# Side-chain requirements of a nanobody interface on a PAD1/JAB1 protease

A tyrosine on one of the target's helices offered a binder both an aromatic face to pack against and a hydroxyl for hydrogen bonding. The target was a metal-dependent protease of the PAD1/JAB1 superfamily from Nitrososphaerota, possibly a single domain of it, and the binder was a nanobody. All structures and binding outcomes described here were computed, and none was checked by experiment.

Target sequence: MNILVLGGNTRELLSSHAAASEPHESCALLFGDEQEDRTVVREVYPARNADESPVSFSISPEELIRGYVKAGEMGLDVVGIFHSHPSSEAAPSGKDRQYMITNPVPWLIYSGIDGSFRAYILDGDIAEIRVC

Starting nanobody: QVQLVETGGGLVQAGGSLRLSCATSGFSISFLEMGWYRQAPGKERELVASIDRKGRTTYADSVKGRFTISRDNAKNTISLEMNSLKPDDTAVYYCNILFPFSPGALNWGQGTQVTVSS

In silico complex, binder last:
């Protein structure tokens, strides 16, 4: 089981990004490093929710390209993806599950209701991991 | 203005070879995973081969040992060398970015037709 370590002011940056995006879902790429038993987030790359929706998100291909290039230029990997649920709990939706199937990296979800951050990976099935 | 242009298709006899090329513009492929896909008439588009930013490759079982994907970051291109072609390889071939987080890359190109006759 992996641990997701949120370095520096990552929580503040993401919660502020989520608040600024309401009533829409917010999203971001998480840059950092995978280590032996943990994933360490070192930078947040905020992204625009191209869906402009309170219940779904997408990131345009052009913005994804810019994000991956930026991570590589910084000597980091894209190690996870963040999105917020303005009006529901921090748990993956059916749509979230579809995207998780193709990506073993952590999915970090923030709830606008209770301010919680929860993280998940797909390991045979959806599994919650510890957020530090 | 992301563009993907596939070339190199054609008509070839079974057992023959072709080399496909994908020219990309509007972005650098250096840090991206890229793939070749194909779509035969009446079938869904399928991933044939992929290559990540470090040069690691994957192949569909139906083409392993016959097809080779490669990248040239300086020319901003990817290629697919196809050997020992079979009639079942007949399809339109497309390249694209392989995004695990997105429902797909935008703006599929026109593709390049590969026709393998018996």
């Amino acid at each position: 089981m992996n641990i997701l370590v949120l370095g520096g002011n990552t929580r503040e940056l993401l919660s502020s990004h989520a608040a600024a995006s309401e009533p829409h879902e917010s999203c971001a790429l998480l840059f950092g490093d995978e280590q032996e038993d943990r994933t360490v987030v070192r930078e947040v790359y905020p992204a625009r929710n191209a869906d402009e929706s309170p219940v779904s998100f997408s990131i345009s291909p052009e913005e994804l390209i810019r994000g991956y290039v930026k991570a590589g230029e910084m000597g980091l990997d894209v190690v996870g993806i963040f999105h917020s649920h303005p009006s529901s709990e921090a748990a993956p939706s059916g749509k979230d599950r579809q995207y998780m199937i193709t990506n073993p990296v952590p999915w970090l979800i923030y709830s606008g209701i209770d301010g919680s951050f929860r993280a998940y990976i797909l390991d045979g099935d959806i599994a919650e991991i510890r957020v530090c | 203005q992301v563009q993907l242009v596939e070339t190199g298709g054609g008509l070839v006899q079974a057992g023959g070879s072709l080399r496909l090329s994908c020219a990309t513009s509007g972005f650098s492929i250096s840090f991206l995973e890229m793939g070749w896909y194909r779509q035969a008439p009446g079938k869904e588009r399928e991933l044939v081969a992929s290559i990540d930013r470090k040069g690691r490759t994957t192949y569909a079982d139906s083409v392993k040992g016959r097809f080779t994907i490669s990248r040239d970051n300086a020319k901003n291109t990817i290629s697919l060398e196809m050997n020992s072609l079979k009639p079942d390889d007949t399809a339109v071939y497309y390249c694209n970015i392989l995004f695990p987080f997105s429902p797909g890359a935008l703006n599929w190109g026109q593709g390049t037709q590969v026709t393998v006759s018996s």

Both chains are numbered sequentially, without an antibody numbering scheme. The tyrosine, target Y68, initially met binder L32 (CDR1) and F101 (CDR3). Binder F27, F31, I97, F99 and L106 covered neighbouring parts of the helix, while R53 (CDR2) formed a salt bridge with target D77. Each mutant carried replacements in the binder and was compared with the working design, the best found up to that point.

## 1. F27Y/L32V

The F27Y/L32V mutant was predicted to bind about as well as the starting design, which was retained. These CDR1 positions kept their respective partners, target I65 and Y68, and both also reached target V69. The extra nonpolar contact brought no evident benefit.

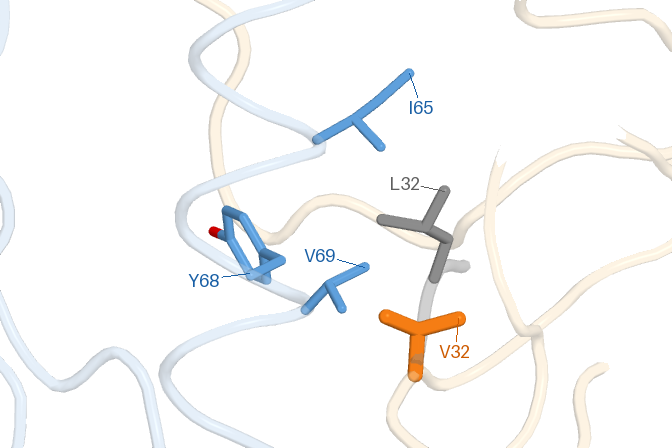
L32V beside target I65, Y68 and V69, with the old side chain in gray, the new one in orange and target residues in blue. Here and below, any dashes link polar atoms that lie close in one sampled model; the text counts only contacts that most of the models share.

## 2. K54R

K54R left the modelled interface essentially unchanged and was not adopted. The CDR2 lysine had no stable partner, and the arginine only grazed target D77, apparently too loosely to profit from the opposite charge.

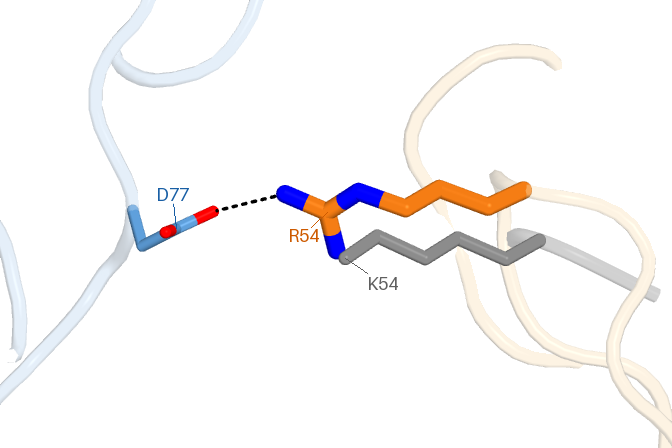
K54R near target D77.

## 3. L32I/P100I

L32I/P100I was predicted to bind better and became the working design. I32 added target I65 to its contact with Y68. In CDR3, P100 had only brushed the surface, whereas I100 made a backbone hydrogen bond to target N103, perhaps helped by the amide hydrogen that proline lacks.

The pose also shifted: binder E33, Y37 and L47 met target Y68, T102 and P104, respectively, while binder I97 and F99 left target I65. Neither replacement could be credited alone.

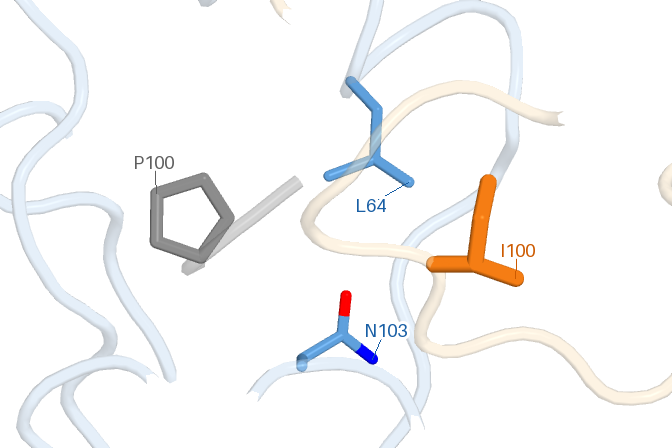
P100I with target L64 and N103, the old binder superimposed on the new pose.

## 4. E33W/F99I/I100M/F101M

With E33W/F99I/I100M/F101M, predicted binding stayed level, and the mutant was set aside. Binder F101 had by now settled into a largely hydrophobic pocket lined by target F57, I59, L64, I81, Y99, N103 and W107. Methionine kept part of this lining but lost the backbone hydrogen bond to target Y99.

W33 still lay against target Y68, and binder I99 and M100 preserved the backbone bonds to target N103. These positions seemed to tolerate other hydrophobic side chains, although gains and losses may have cancelled.

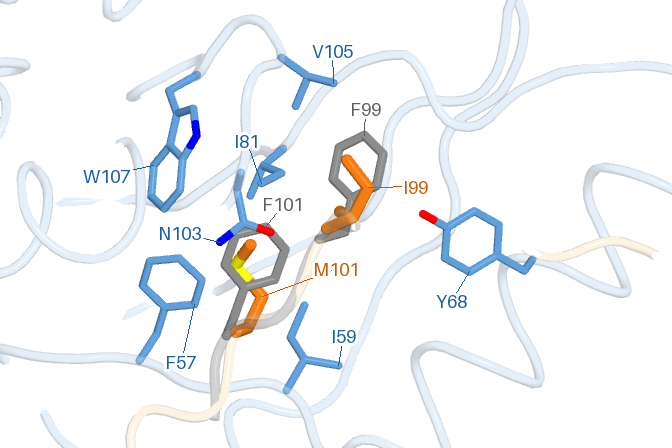
F101M and F99I among target F57, I59, Y68, I81, N103, V105 and W107.

## 5. F27I/L98E

F27I/L98E was a far poorer predicted binder and was discarded. Binder F27 had rested on target I65, and the backbone of L98 had bonded to target Y68. Placing a charge at the edge of this nonpolar surface may have been costly, but the mutant could not be positioned reliably, so its contacts offered no explanation.

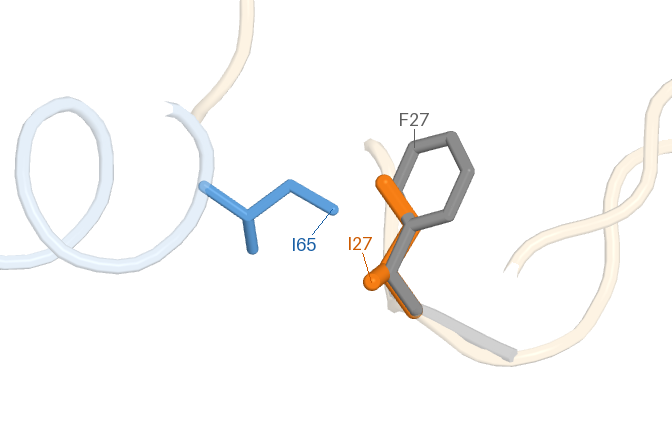
F27I near target I65, the mutant superimposed on the earlier design's pose.

## 6. K54R/F101L

The K54R/F101L pair improved the modelled interface and was carried forward. Binder L101 packed against target F57, I59, I81, Y99 and W107, kept the bond to Y99, and added a backbone-to-backbone hydrogen bond with I59. The smaller side chain may have let the loop sit closer.

R54 again only skimmed target D77. Since K54R had been neutral in an earlier background, the leucine was the likelier contributor.

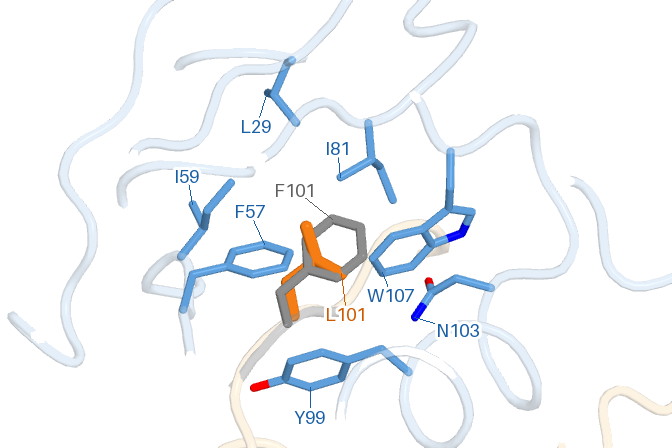
F101L among target L29, F57, I59, I81, Y99, N103 and W107.

## 7. F31Y/P103D

F31Y/P103D was predicted to bind more weakly, so the working design stood. Y31 covered target V69 and G72 as phenylalanine had. Binder P103 in CDR3 had made little contact, whereas aspartate formed a salt bridge with target K95 and a hydrogen bond to target Y99. However, binder L101 lost its own bond to that tyrosine, suggesting that the new polar contacts came at the loop's expense.

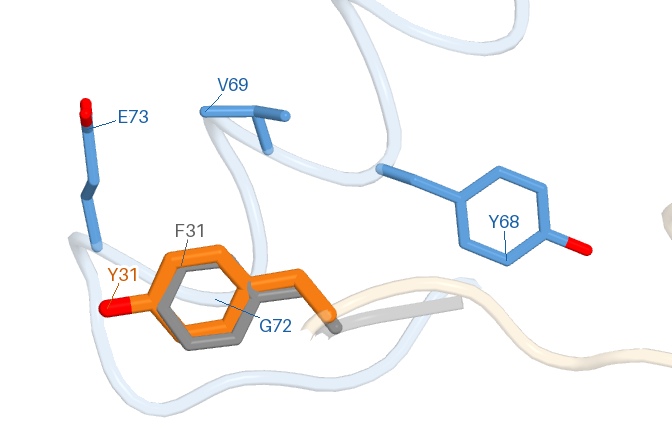
F31Y beside target Y68, V69, G72 and E73.

## 8. P103D/A105E

Under P103D/A105E the modelled interface deteriorated, and neither replacement was kept. Binder D103 again paired with target K95, while E105, like the alanine before it, found no lasting partner. Binder E33 lost target Y68, and Y37 lost target T102. Both mutants containing P103D had fared worse, which hinted that proline's restraint on the loop was worth more than an exposed salt bridge.

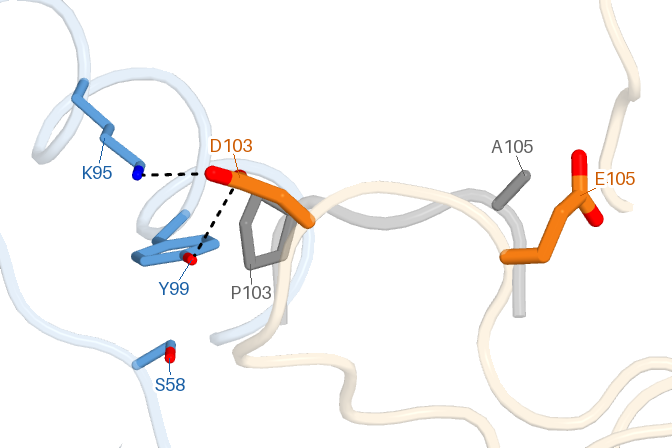
P103D and A105E near target S58, K95 and Y99.

## 9. I32L/R54Y/F99Y/S102M

I32L/R54Y/F99Y/S102M was predicted to impair binding severely and was rejected. No dependable pose emerged. Previously, binder I32 had spanned target I65 and Y68, F99 had lain among target L64, Y68, V78, I81 and V105, and S102 had bonded to the backbone of target I59. Burying a new hydroxyl or losing the serine's could have hurt, but the cause remained unresolved.

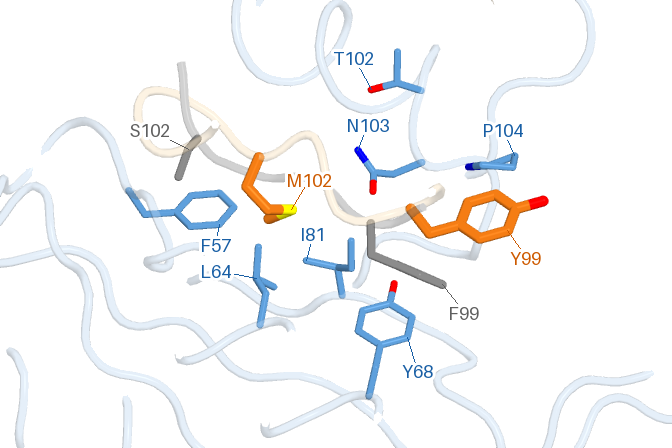
F99Y and S102M with target F57, L64, Y68, I81, T102, N103 and P104.

## 10. F31Y/R53K/F99P/L106P

F31Y/R53K/F99P/L106P proved a better predicted binder and became the working design. Y31 and K53 preserved the contacts of their predecessors, including the salt bridge to target D77. Binder P99 kept only target Y68 from the phenylalanine's broad footprint, while P106 reached target P61, where leucine had no steady hold.

Binder L98 and I100 now engaged target T102, binder Y37 left it, and E33 parted from target Y68. The prolines may have favoured a well-fitting CDR3 shape, though their effects were not isolated.

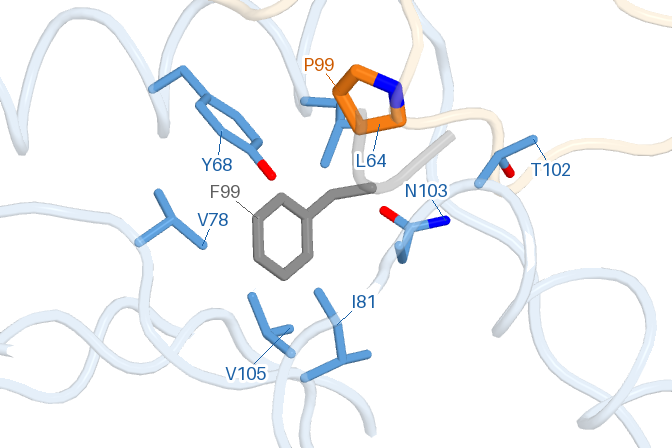
F99P with target L64, Y68, V78, I81, T102, N103 and V105.

## 11. E33P

With E33P alone, the nanobody was predicted to bind much more tightly, and the replacement was adopted. The CDR1 glutamate had no stable partner, whereas proline packed against target Y68. Proline rings often sit well on aromatic faces. Because tryptophan had also reached this tyrosine in mutant 4 without a net gain, proline's compactness and restricted backbone probably mattered beyond the contact itself.

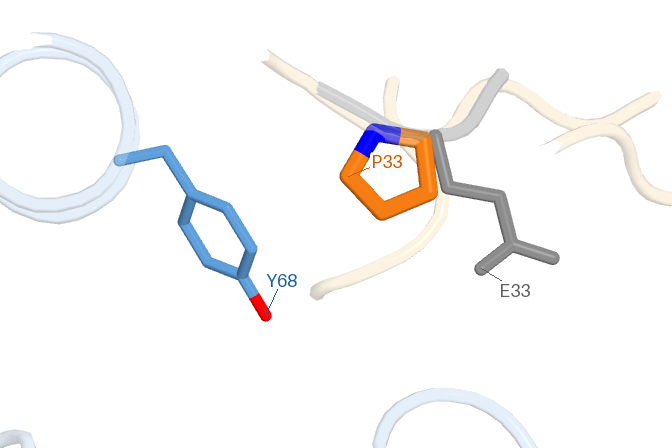
E33P beside target Y68.

## 12. F27L

F27L made no appreciable difference to predicted binding and was not retained. Leucine packed on target I65 as phenylalanine had, with some rearrangement of contacts elsewhere. An aromatic ring therefore seemed unnecessary at this position.

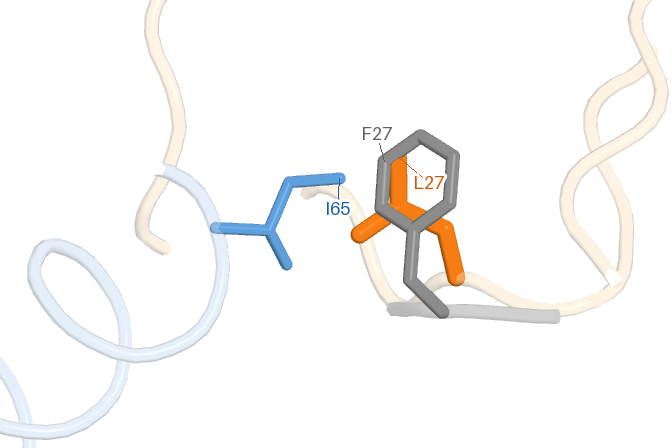
F27L beside target I65.

## 13. Y31F/P99N

Y31F/P99N was predicted to bind far worse and was dropped. F31 kept target V69 and G72. Binder N99 exchanged proline's packing on target Y68 for a hydrogen bond and also reached target I81 and N103, but binder L98 lost its hold on target T102. The added contacts apparently did not compensate for disturbing the loop.

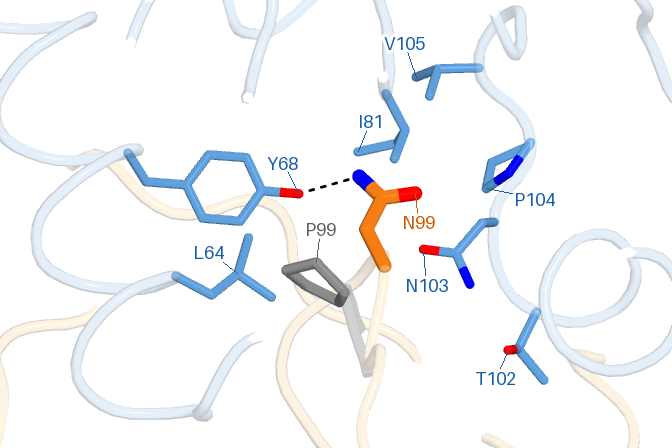
P99N among target L64, Y68, I81, T102, N103, P104 and V105.

## 14. F27Y/L101Y

The modelled interface deteriorated sharply with F27Y/L101Y, and the working design remained. Y27 still met target I65, as in the neutral first mutant. Binder Y101 gained a hydrogen bond to target N103 but lost target L64 and I59, including the backbone pairing. Binder L98 and I100 also lost their bonds to target T102. Tyrosine was plausibly too long and polar for the pocket.

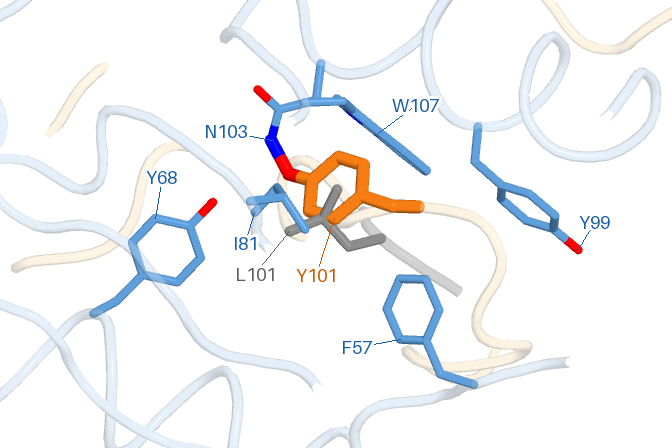
L101Y among target F57, Y68, I81, Y99, N103 and W107, the old binder superimposed on the new pose.

## 15. R56Y/I97L/L101S/S102P

R56Y/I97L/L101S/S102P gave a much poorer predicted binder, which was not pursued. Binder S101 bonded to the backbone of target I59 but supplied none of leucine's packing, probably the main loss. P102 rested on target Y99, L97 kept target I65 but not P61, and Y56 lost arginine's slight contact with target E34. The pose moved, and binder L98 and I100 released target T102.

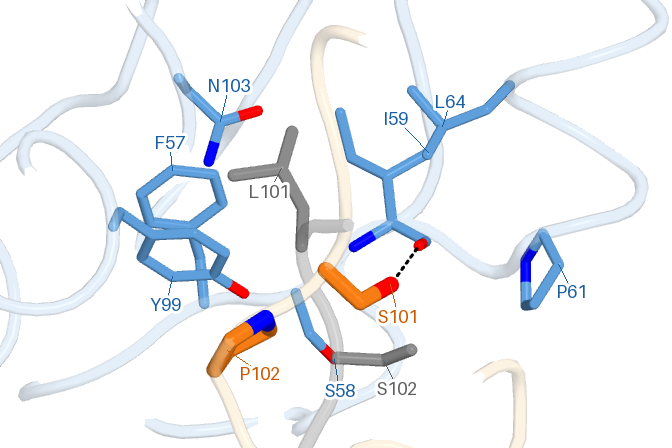
L101S and S102P with target F57, S58, I59, P61, L64, Y99 and N103.

## 16. K53Q/R56E/I97D/L101G

K53Q/R56E/I97D/L101G was predicted to bind much more weakly and was abandoned. Binder G101 left the pocket empty, and D97 lost isoleucine's packing on target P61 and I65. Q53 reduced the salt bridge with target D77 to a hydrogen bond, while E56 had no partner. Stripping hydrophobic side chains from both the pocket and the helix offered a likely explanation.

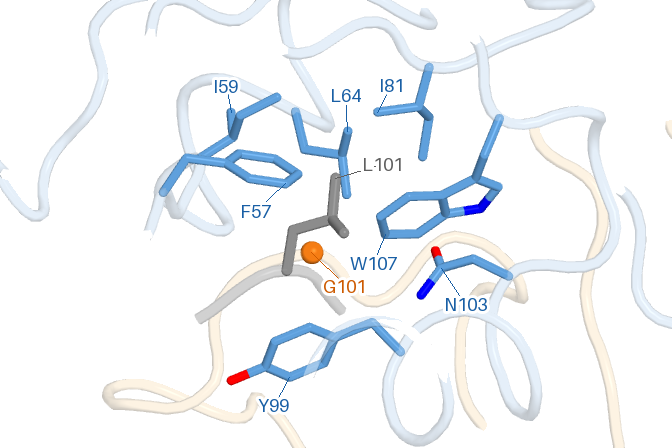
L101G with target F57, I59, L64, I81, Y99, N103 and W107.

## 17. P33L/K53R/L101I/P106S

For P33L/K53R/L101I/P106S, the prediction was far worse binding, and the working design was kept. Many contacts survived: binder L33 met target Y68, R53 paired with target D77, and I101 held most of the pocket, though not target L64 or N103. Binder S106 made no steady contact, L98 left target T102, and P99 left target Y68. Removing the prolines or moving the side-chain branch at binder position 101 may have altered the loops, but the contacts did not fully explain so large a decline.

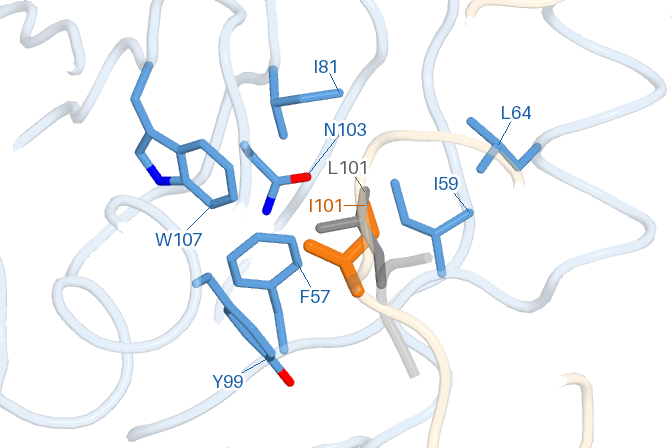
L101I among target F57, I59, L64, I81, Y99, N103 and W107.

## 18. Y31N/I32P/I97L/L98Y

Y31N/I32P/I97L/L98Y was predicted to impair binding greatly and was not adopted. Binder N31 touched target Y68 in place of V69 and G72, and P32 kept Y68 but lost I65. L97 preserved isoleucine's contacts, while Y98 packed on target T102 without the backbone bond. Thinner coverage of the helix and a loosened CDR3 could both have contributed.

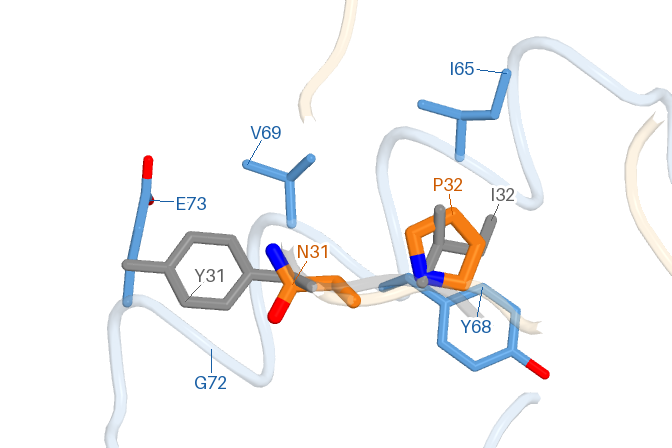
Y31N and I32P beside target I65, Y68, V69, G72 and E73.

## The resulting design and the target's preferences

The best design was mutant 11, which carried F31Y/L32I/E33P/R53K/K54R/F99P/I100-for-proline/F101L/L106P. It was predicted to bind far better than the starting nanobody, and its interface was modelled with confidence.

Final nanobody: QVQLVETGGGLVQAGGSLRLSCATSGFSISYIPMGWYRQAPGKERELVASIDKRGRTTYADSVKGRFTISRDNAKNTISLEMNSLKPDDTAVYYCNILPILSPGAPNWGQGTQVTVSS

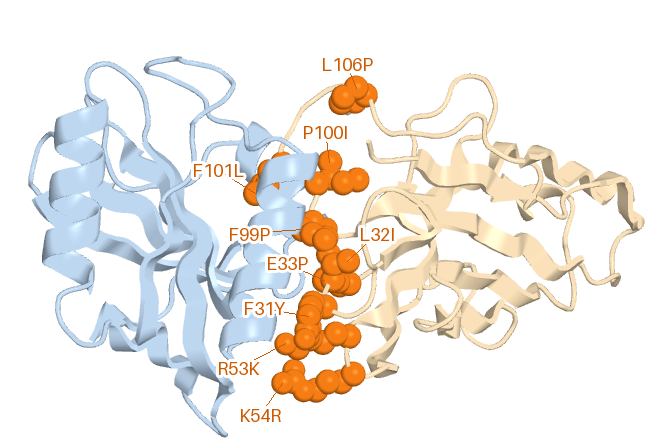
The final complex, with the target in pale blue, the binder in pale orange and side chains that differ from the start as orange spheres.

The predictions favoured a leucine at binder position 101, filling the pocket around target F57, I59, I81 and W107 and pairing its backbone with I59. They also favoured nonpolar coverage of the helix: prolines at binder positions 33 and 99 against target Y68, isoleucines at 32 and 97 against target I65, and an aromatic ring at 31 over target V69 and G72. Binder position 27 accepted phenylalanine or leucine. The favoured polar contacts were backbone hydrogen bonds from binder L98 and I100 to the target's T102–N103 loop, and basic residues at binder positions 53 and 54, both of which paired with target D77 in the final model.

The predictions argued against tiny or polar residues at binder position 101, acidic residues at 97, 98 or 103, and removal of the prolines at 33, 99 or 103, although these lessons came from combined replacements. Overall, they favoured closely fitted hydrophobic side chains and preserved backbone bonds over new polar contacts that disturbed CDR3.